# Mutating an antibody Fv against a TonB C-terminal domain

The site on this TonB C-terminal domain-containing protein from Chromobacteriaceae posed a mixed chemical problem. Strands with exposed backbone lay beside a helix bearing charged, polar and hydrophobic side chains, and an antibody had to cover both while making up for the water it displaced. All structures and effects on binding described here came from a structure prediction model, so they are plausible guesses rather than measurements.

Target sequence: MRKTKWLAGLLAAGMAAGAVAAGCSHQEAPDYPLKALRDEVGGVVKVMFQTRADGTVAGIQSADWRQIPPQYRSGFRYEINKALREYRCTPGASLTQEFAFRMEEE

Starting Fv: VH: QVQLVQSGAEVKKPGASVKVSCKAFGYTFTSYDMHWVRQAPGQGLEWVGYILPISGATNYAQKFQGRVTMTRDTSISTAYMELSRLRSDDTAVYYCAREAGNKTAADIWGQGTMVTVSS VL: DIQMTQSPSSVSASVGDRVTIACRASESIYERLNWYQQRPGKAPQLLIYAASNLQSGVPSRFSGSGSGTDFTLTINSLQPEDFATYYCQQSGLFQLTFGGGTKLEIK

Backbone model:
Amino acid sequence: MRKTKWLAGLLAAGMAAGAVAAGCSHQEAPDYPLKALRDEVGGVVKVMFQTRADGTVAGIQSADWRQIPPQYRSGFRYEINKALREYRCTPGASLTQEFAFRMEEE
Amino acid sequence: QVQLVQSGAEVKKPGASVKVSCKAFGYTFTSYDMHWVRQAPGQGLEWVGYILPISGATNYAQKFQGRVTMTRDTSISTAYMELSRLRSDDTAVYYCAREAGNKTAADIWGQGTMVTVSS
Amino acid sequence: DIQMTQSPSSVSASVGDRVTIACRASESIYERLNWYQQRPGKAPQLLIYAASNLQSGVPSRFSGSGSGTDFTLTINSLQPEDFATYYCQQSGLFQLTFGGGTKLEIK
Repeated sequence: MRKTKWLAGLLAAGMAAGAVAAGCSHQEAPDYPLKALRDEVGGVVKVMFQTRADGTVAGIQSADWRQIPPQYRSGFRYEINKALREYRCTPGASLTQEFAFRMEEE
Repeated sequence: QVQLVQSGAEVKKPGASVKVSCKAFGYTFTSYDMHWVRQAPGQGLEWVGYILPISGATNYAQKFQGRVTMTRDTSISTAYMELSRLRSDDTAVYYCAREAGNKTAADIWGQGTMVTVSS
Repeated sequence: DIQMTQSPSSVSASVGDRVTIACRASESIYERLNWYQQRPGKAPQLLIYAASNLQSGVPSRFSGSGSGTDFTLTINSLQPEDFATYYCQQSGLFQLTFGGGTKLEIK
């Protein structure tokens, strides 16, 4: 009998508009939301976000939700907010990040 | 001394546009986010959006998408908010407020600009 | 959007009283909650940021607590200058929202 576990992970960060992508010098993977984990809900969230002069994240411009039902999204928003708070990125930039929440066989 | 000084009161007809200015003094304008918040008479505070002066990037409350434009002129340390297609329920005091990024909170507020929309 | 519900909407109290104002978020916001004071005819002023941190120059009789969805502002030993309207505000990355306000009036 194989065991499965759920992962949260980072795909690629990039520039959303015209500027050279320098990426982030520090990134954090979000935790898996407990309700979603219990209910075996996963998917991908792609966010576009803006950075301040000190390289911290100021806000999320847009989010594209794939395979995550609306009733679970608040838990994912919470964990994504918590992770992005720790980011340090290129100052004054528009960047993208995909967050993957999927089951993986051990 | 750190302060934000806003343009004077405006009286407008429905369907018009208004542009409010907010001039920053005593700090590096491009180092802090600039928020706009409004308050209708006798009502609570409502977030309109922000601009990042370093890049000009903006984020608007969903309610104002398509009607609000926030800009800045870094050479004179001034932020602007323009609201179009005005209606009577846009009557409010409009505040600019500086966000200190390390606090994620608005620590300096302008004096407010009254915008009255009446037919 | 995250809805912020303040209670009570108004409270009457006397100088020297202890007052507690509640703020509830419609979904978890971690500690991304600020408190503002607004005196009549004035712009708001920051009191507390990140749920519990006192802004510089704010008297120690003000304190904030909470995380997740439930937050409180406590004012110990009310002073005459504390009669004002108080707003909570979530400062998450997806959109910012204010609570409806709590008006603190002299009894």

Residues were numbered sequentially along each chain, not by an antibody scheme. Each candidate was made from, and compared with, the parent sequence, meaning the best design up to that point.

## Light E31D

Light E31, in CDR-L1, had no steady contact with the target. Shortening it to aspartate gave a higher predicted affinity, and this candidate became the parent sequence. Light D31 formed a salt bridge with R85 on the target helix. Since the charge was unchanged, the gain probably came from a better-placed carboxylate.

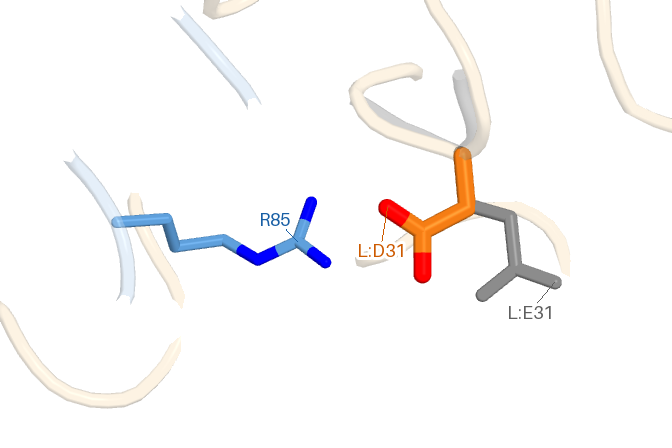
Light E31D beside target R85, with the old side chain gray, the new one orange and the target blue. Only one of the repeated predictions is pictured each time, with dashes for its possible hydrogen bonds; only those that persist from model to model count as bonds in the text.

## Heavy G101P

Heavy G101, in CDR-H3, only grazed target R52. With proline there, predicted affinity was about the same, and the mutation was not kept. The ring rested against target R52, but the backbone of heavy T58 lost its hydrogen bond to target Q61, so gain and loss may have cancelled.

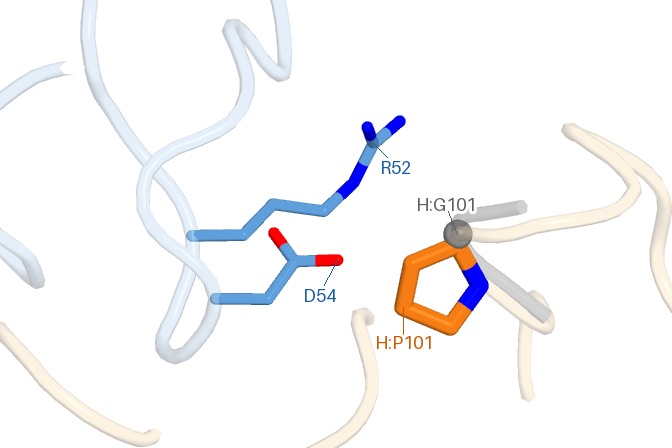
Heavy G101P with target R52 and D54.

## Heavy G101W, light E27Q and light F94K

Tryptophan replaced heavy G101 alongside two light-chain mutations. Light E27 had touched target S74 and paired with R77, while light F94, in CDR-L3, had lain against target I60, R77 and N81.

Predicted affinity was far lower, and the parent sequence stood. The Fv adopted a different pose, with heavy W101 against target S74, G75 and Y78, light K94 against target D39 and E40, and light Q27 near the target's N-terminus. Losing an aromatic contact and a salt bridge while adding bulk elsewhere plausibly undid the original fit.

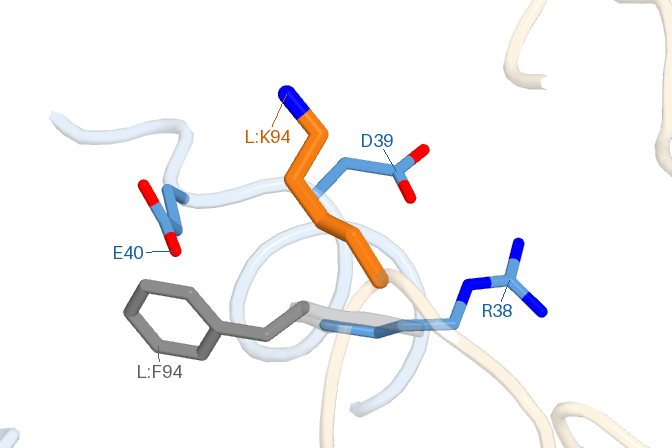
Light F94K with target R38, D39 and E40, the old binder laid onto the new pose.

## Heavy S31G, L52V and A57V

Heavy S31, in CDR-H1, had brushed target A53. In CDR-H2, heavy L52 had sat against target Q50 and A58, and heavy A57 against that same glutamine. The candidate came out far lower in predicted affinity and was dropped. It could not be placed reliably on the target. Valine branches close to the backbone and may have fitted poorly against the strands, though no single mutation could be blamed.

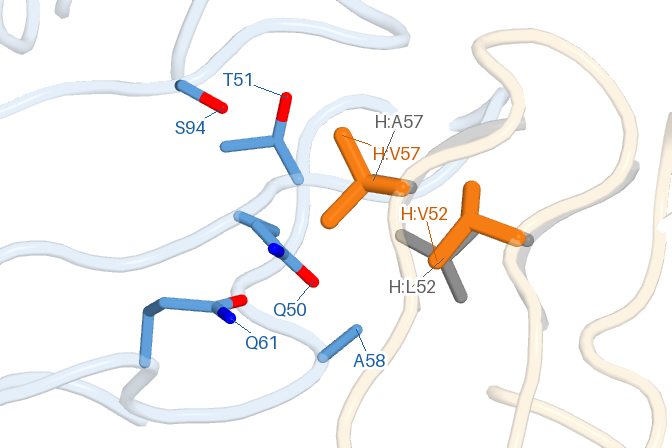
Heavy L52V and A57V laid onto the earlier pose, with target Q50, T51, A58, Q61 and S94.

## Light I29F and Y30V

Both CDR-L1 residues lay near target Y78, which light I29 skimmed and light Y30 pressed against. Predicted affinity was higher, and both mutations entered the parent sequence.

Light F29 remained marginal, and light V30 had no steady contact. Elsewhere, heavy Y50 gained a hydrogen bond to target Q50, light L93 and the backbone of light S91 engaged target R85, and light F94 left target N81. The mutated residues' own contacts did not explain the gain, but the pair may have let the interface settle differently.

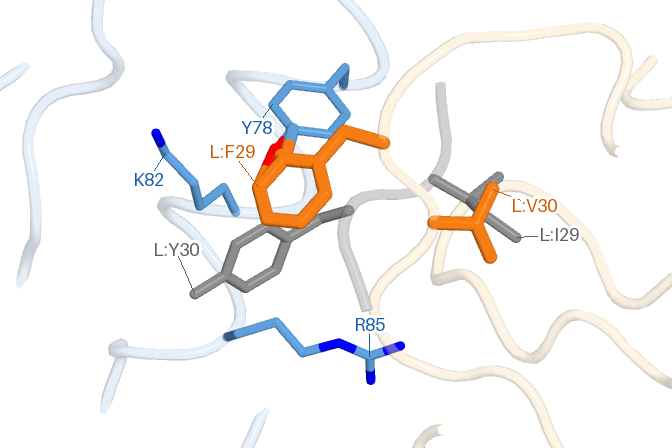
Light Y30V and I29F with target Y78, K82 and R85.

## Heavy D33T, light F29I and light R32E

Heavy D33, in CDR-H1, had formed a salt bridge with target R52. Light F29, here reverted to isoleucine, had hardly reached target Y78, and light R32 had lain against the like-charged target R85. Together the mutations yielded a higher predicted affinity, and all were carried forward.

Light E32 made a salt bridge with target R85 and a hydrogen bond to N81, and light V30 now met target Y78. Heavy T33 and light I29 made only glancing contacts. Turning repulsion into attraction was the likeliest benefit, although light R32E was never tested alone.

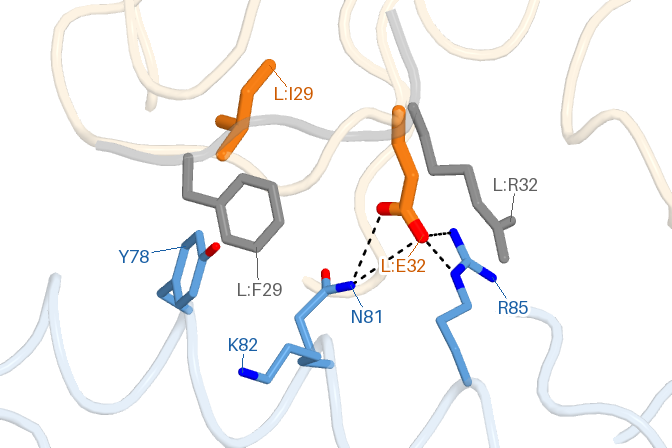
Light R32E and F29I with target Y78, N81, K82 and R85.

## Heavy Y50Q, light E27S and light I29M

Heavy Y50, in CDR-H2, had hydrogen-bonded to target Q50 and the backbone of G59. Light E27 had engaged target S74 and R77, and light I29 had grazed target Y78. This combination was rejected, its predicted affinity far lower. All the new side chains made only faint contact, and heavy T58 lost a backbone hydrogen bond to target Q50. The glutamine and serine were probably too short to maintain the polar links.

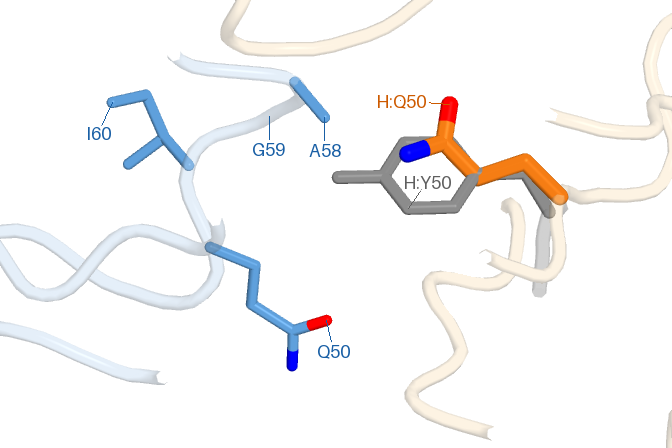
Heavy Y50Q with target Q50, A58, G59 and I60.

## Heavy L52H, light I29M and light L93T

Light L93, in CDR-L3, had nestled between strand and helix, touching target V57, G59, I60, N81, L84 and R85, with its backbone hydrogen-bonded to target I60 and N81. Heavy L52 had covered target Q50 and A58, while light I29 was peripheral. Predicted affinity fell far below that of the parent sequence, which was retained. No dependable pose emerged, perhaps because two well-seated leucines had given way to more polar residues of different shape.

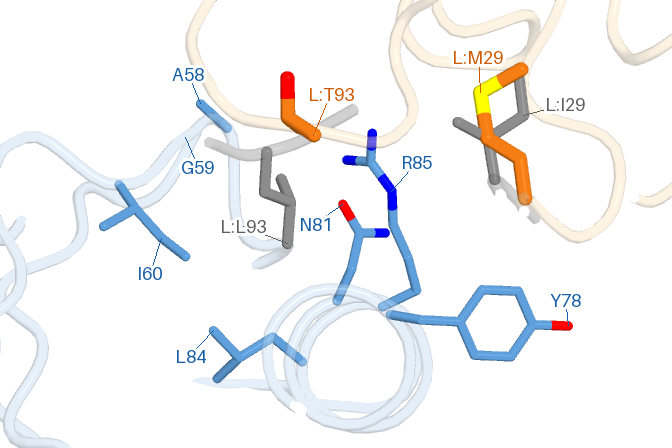
Light L93T and I29M laid onto the earlier pose, with target A58, G59, I60, Y78, N81, L84 and R85.

## Heavy N59V

Heavy N59, in CDR-H2, had hydrogen-bonded to the backbone of target I60. Valine lowered predicted affinity and was not adopted. It leaned on target Q61, but its side chain could not form hydrogen bonds, and heavy Y50 and T58 lost theirs to target Q50. Nonpolar contact apparently did not repay the loss of this polar network.

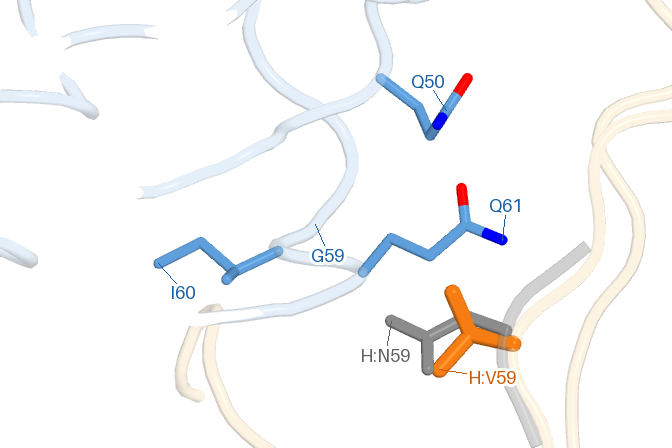
Heavy N59V with target Q50, G59, I60 and Q61.

## Heavy I54D

Heavy I54, also in CDR-H2, had rested on target A53 and G92. Aspartate alone made predicted affinity far lower, and the candidate was discarded with its pose uncertain. Alanine and glycine offer no countercharge, so a carboxylate there would probably shed water for little return.

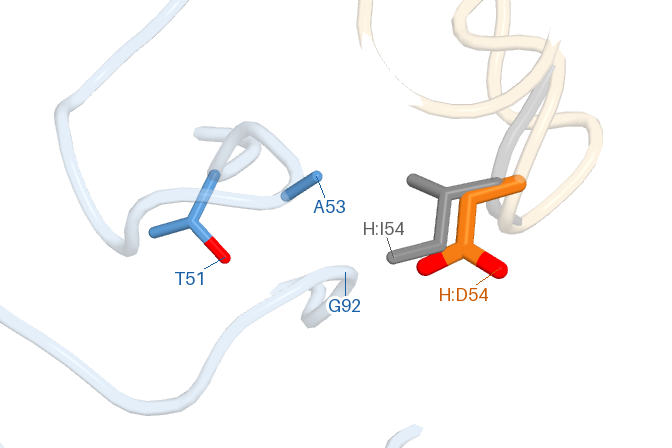
Heavy I54D laid onto the earlier pose, with target T51, A53 and G92.

## Heavy Y50W and L52Y

These mutations enlarged heavy Y50, which had bonded to target Q50 and G59, and heavy L52, which had contacted target Q50 and A58. The result was a far lower predicted affinity, and neither was kept. No trustworthy pose was found. The larger rings may have crowded the strands, and tryptophan also lacked the tyrosine hydroxyl.

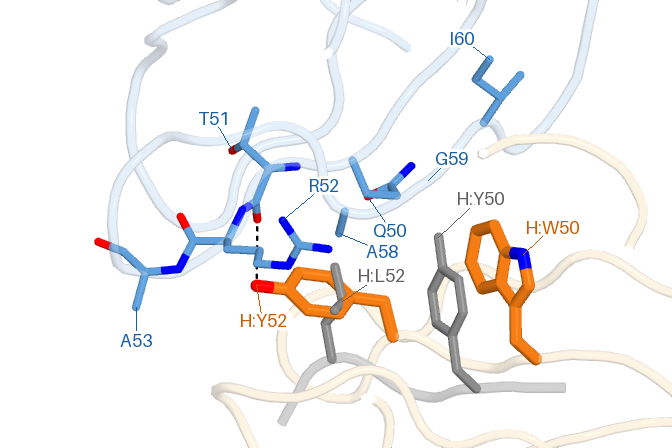
Heavy L52Y and Y50W with target Q50, T51, R52, A53, A58, G59 and I60.

## Heavy L52V, heavy G101A and light V30I

Each mutation added or removed one carbon. Heavy L52 had lain on target Q50 and A58, heavy G101 near target R52, and light V30 against target Y78 and K82. Predicted affinity was far lower, leaving the parent sequence in place.

Light I30 preserved the valine's contacts, and heavy A101 reached target R52. Heavy V52, however, only skimmed the strands, and heavy I54 lost target G92. A loosened CDR-H2 seemed the most likely cause.

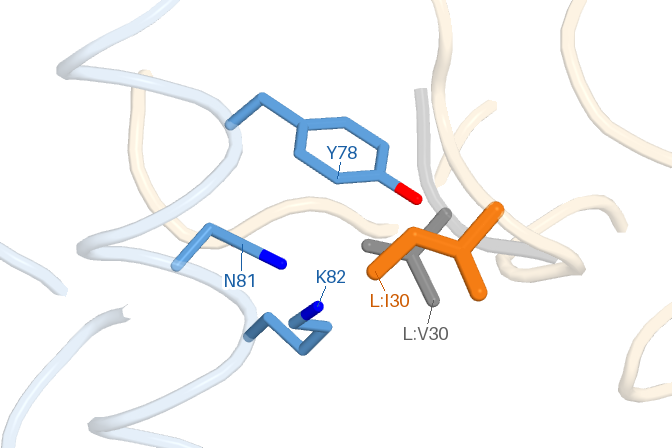
Light V30I with target Y78, N81 and K82.

## Heavy T33D and T58L

Heavy T33 had scarcely touched target R52, and heavy T58 had bonded through its backbone to target Q50. The pair proved far lower in predicted affinity and was set aside. Heavy D33 regained its salt bridge with target R52, while heavy L58 lost the backbone bond. Earlier parent sequences had carried this aspartate, so suspicion fell on the leucine, which may have shifted the backbone, but its effect was not isolated.

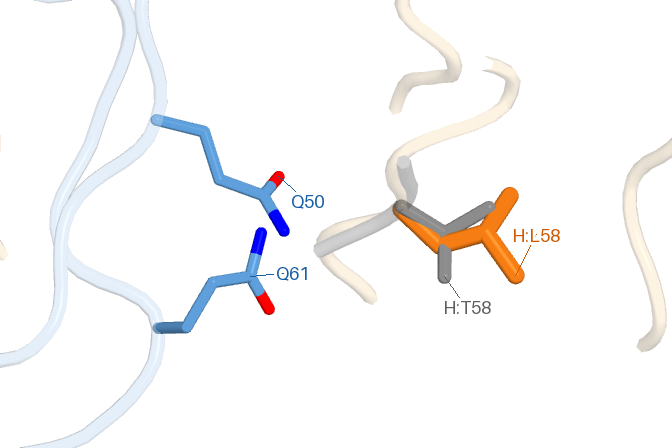
Heavy T58L with target Q50 and Q61.

## Heavy T33W and N59L

Hydrophobic residues replaced heavy T33, at the fringe of target R52, and heavy N59, the partner of the target I60 backbone. Predicted affinity dropped steeply, and the parent sequence stayed. The pose was too uncertain to read. Leucine, like valine before it, could not supply the asparagine's hydrogen bond, and tryptophan may have added crowding.

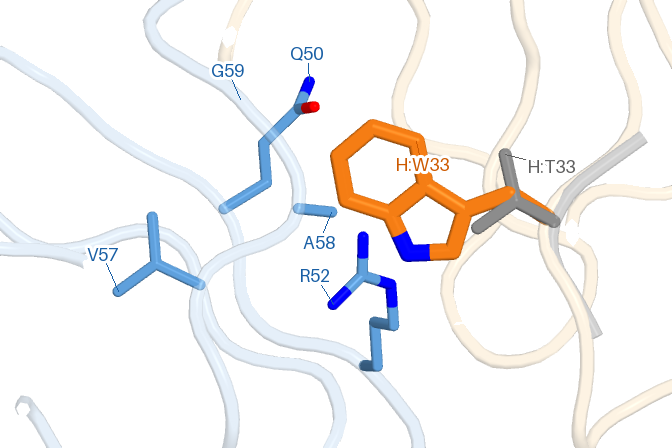
Heavy T33W laid onto the earlier pose, with target Q50, R52, V57, A58 and G59.

## Heavy T33V, S55A and G101D

Heavy T33 and G101 had both brushed target R52, and heavy S55 had sat against target G92. Predicted affinity was essentially unchanged, so the mutations were not retained. Heavy V33 settled against target R52 and heavy Y50 against target G59, while heavy A55 eased away from target G92 and heavy D101 found no steady partner. These positions seemed to tolerate modest changes, though opposing effects could have balanced.

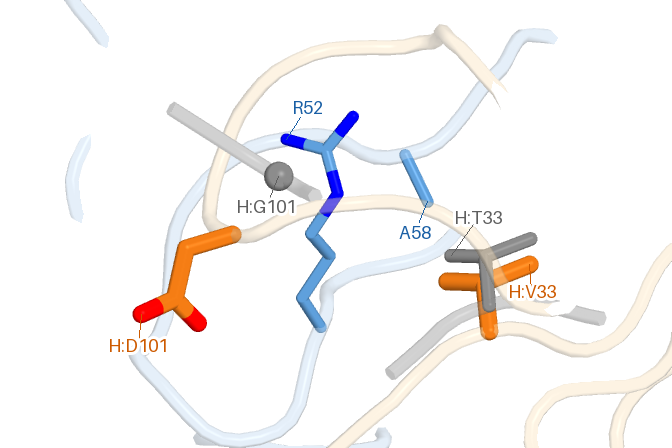
Heavy T33V and G101D with target R52 and A58.

## Heavy S31M, L52Q and T104D

Heavy S31 had grazed target A53, heavy L52 had covered target Q50 and A58, and heavy T104, in CDR-H3, had just reached target R52 and R85. With a far lower predicted affinity, this candidate went no further.

Heavy D104 formed salt bridges with both arginines, and heavy M31 met target A53. Yet heavy Q52 made only weak contact, heavy I54 lost target G92, and light V30 and E32 no longer lay snugly against target K82 and R85, respectively. New charge pairs apparently could not offset a poorer fit.

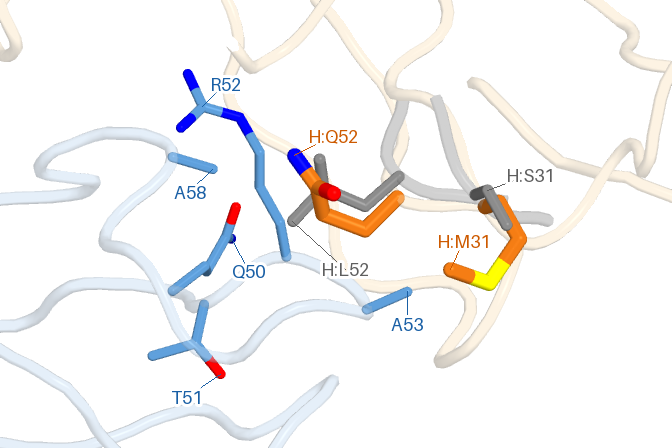
Heavy L52Q and S31M with target Q50, T51, R52, A53 and A58.

## Heavy L52V and light L93G

Heavy L52 had contacted target Q50 and A58, and light L93 had filled the space between the target's strand and helix. Trimming both left predicted affinity far lower, and the candidate was not kept. It had no reliable pose. Glycine probably left a cavity and a more flexible CDR-L3, while valine shortened the reach of CDR-H2.

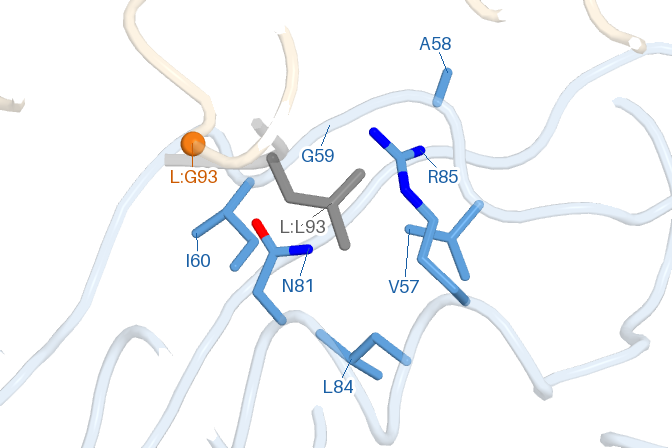
Light L93G laid onto the earlier pose, with target V57, A58, G59, I60, N81, L84 and R85.

## The final sequence

The best design was the parent sequence established by heavy D33T, light F29I and light R32E. It differed from the start by heavy D33T and light Y30V, E31D and R32E. Its predicted affinity was far higher than the start's, and its interface was modelled with confidence.

Final Fv: VH: QVQLVQSGAEVKKPGASVKVSCKAFGYTFTSYTMHWVRQAPGQGLEWVGYILPISGATNYAQKFQGRVTMTRDTSISTAYMELSRLRSDDTAVYYCAREAGNKTAADIWGQGTMVTVSS VL: DIQMTQSPSSVSASVGDRVTIACRASESIVDELNWYQQRPGKAPQLLIYAASNLQSGVPSRFSGSGSGTDFTLTINSLQPEDFATYYCQQSGLFQLTFGGGTKLEIK

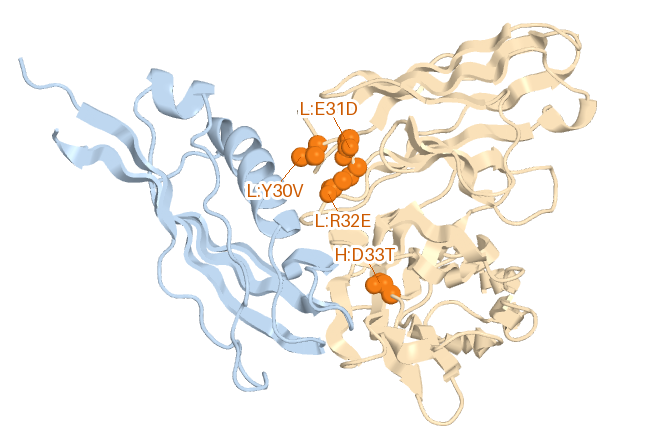
The final complex, with the target pale blue, the binder pale orange and the side chains that differ from the start as orange spheres.

## What the predictions favored

Along the target helix, the predictions favored acidic residues near target R85, namely light D31 and E32, with the compact light V30 beside them. Light L93 and F94 supplied hydrophobic bulk between helix and strand, and light E27 paired with target R77, although these three were changed only in combinations.

Against the strands, the preferred CDR-H2 combined hydrogen bonds from heavy Y50, N59 and the T58 backbone with aliphatic side chains at heavy L52 and I54. Every candidate that replaced heavy L52 had far lower predicted affinity, though each carried other mutations. Heavy E99, never varied, paired with target R52, while heavy positions 33, 55 and 101 allowed some latitude.

The predictions argued against a positive charge facing target R85, a carboxylate at heavy position 54, and trading backbone hydrogen bonds or close-fitting leucines for extra contacts elsewhere.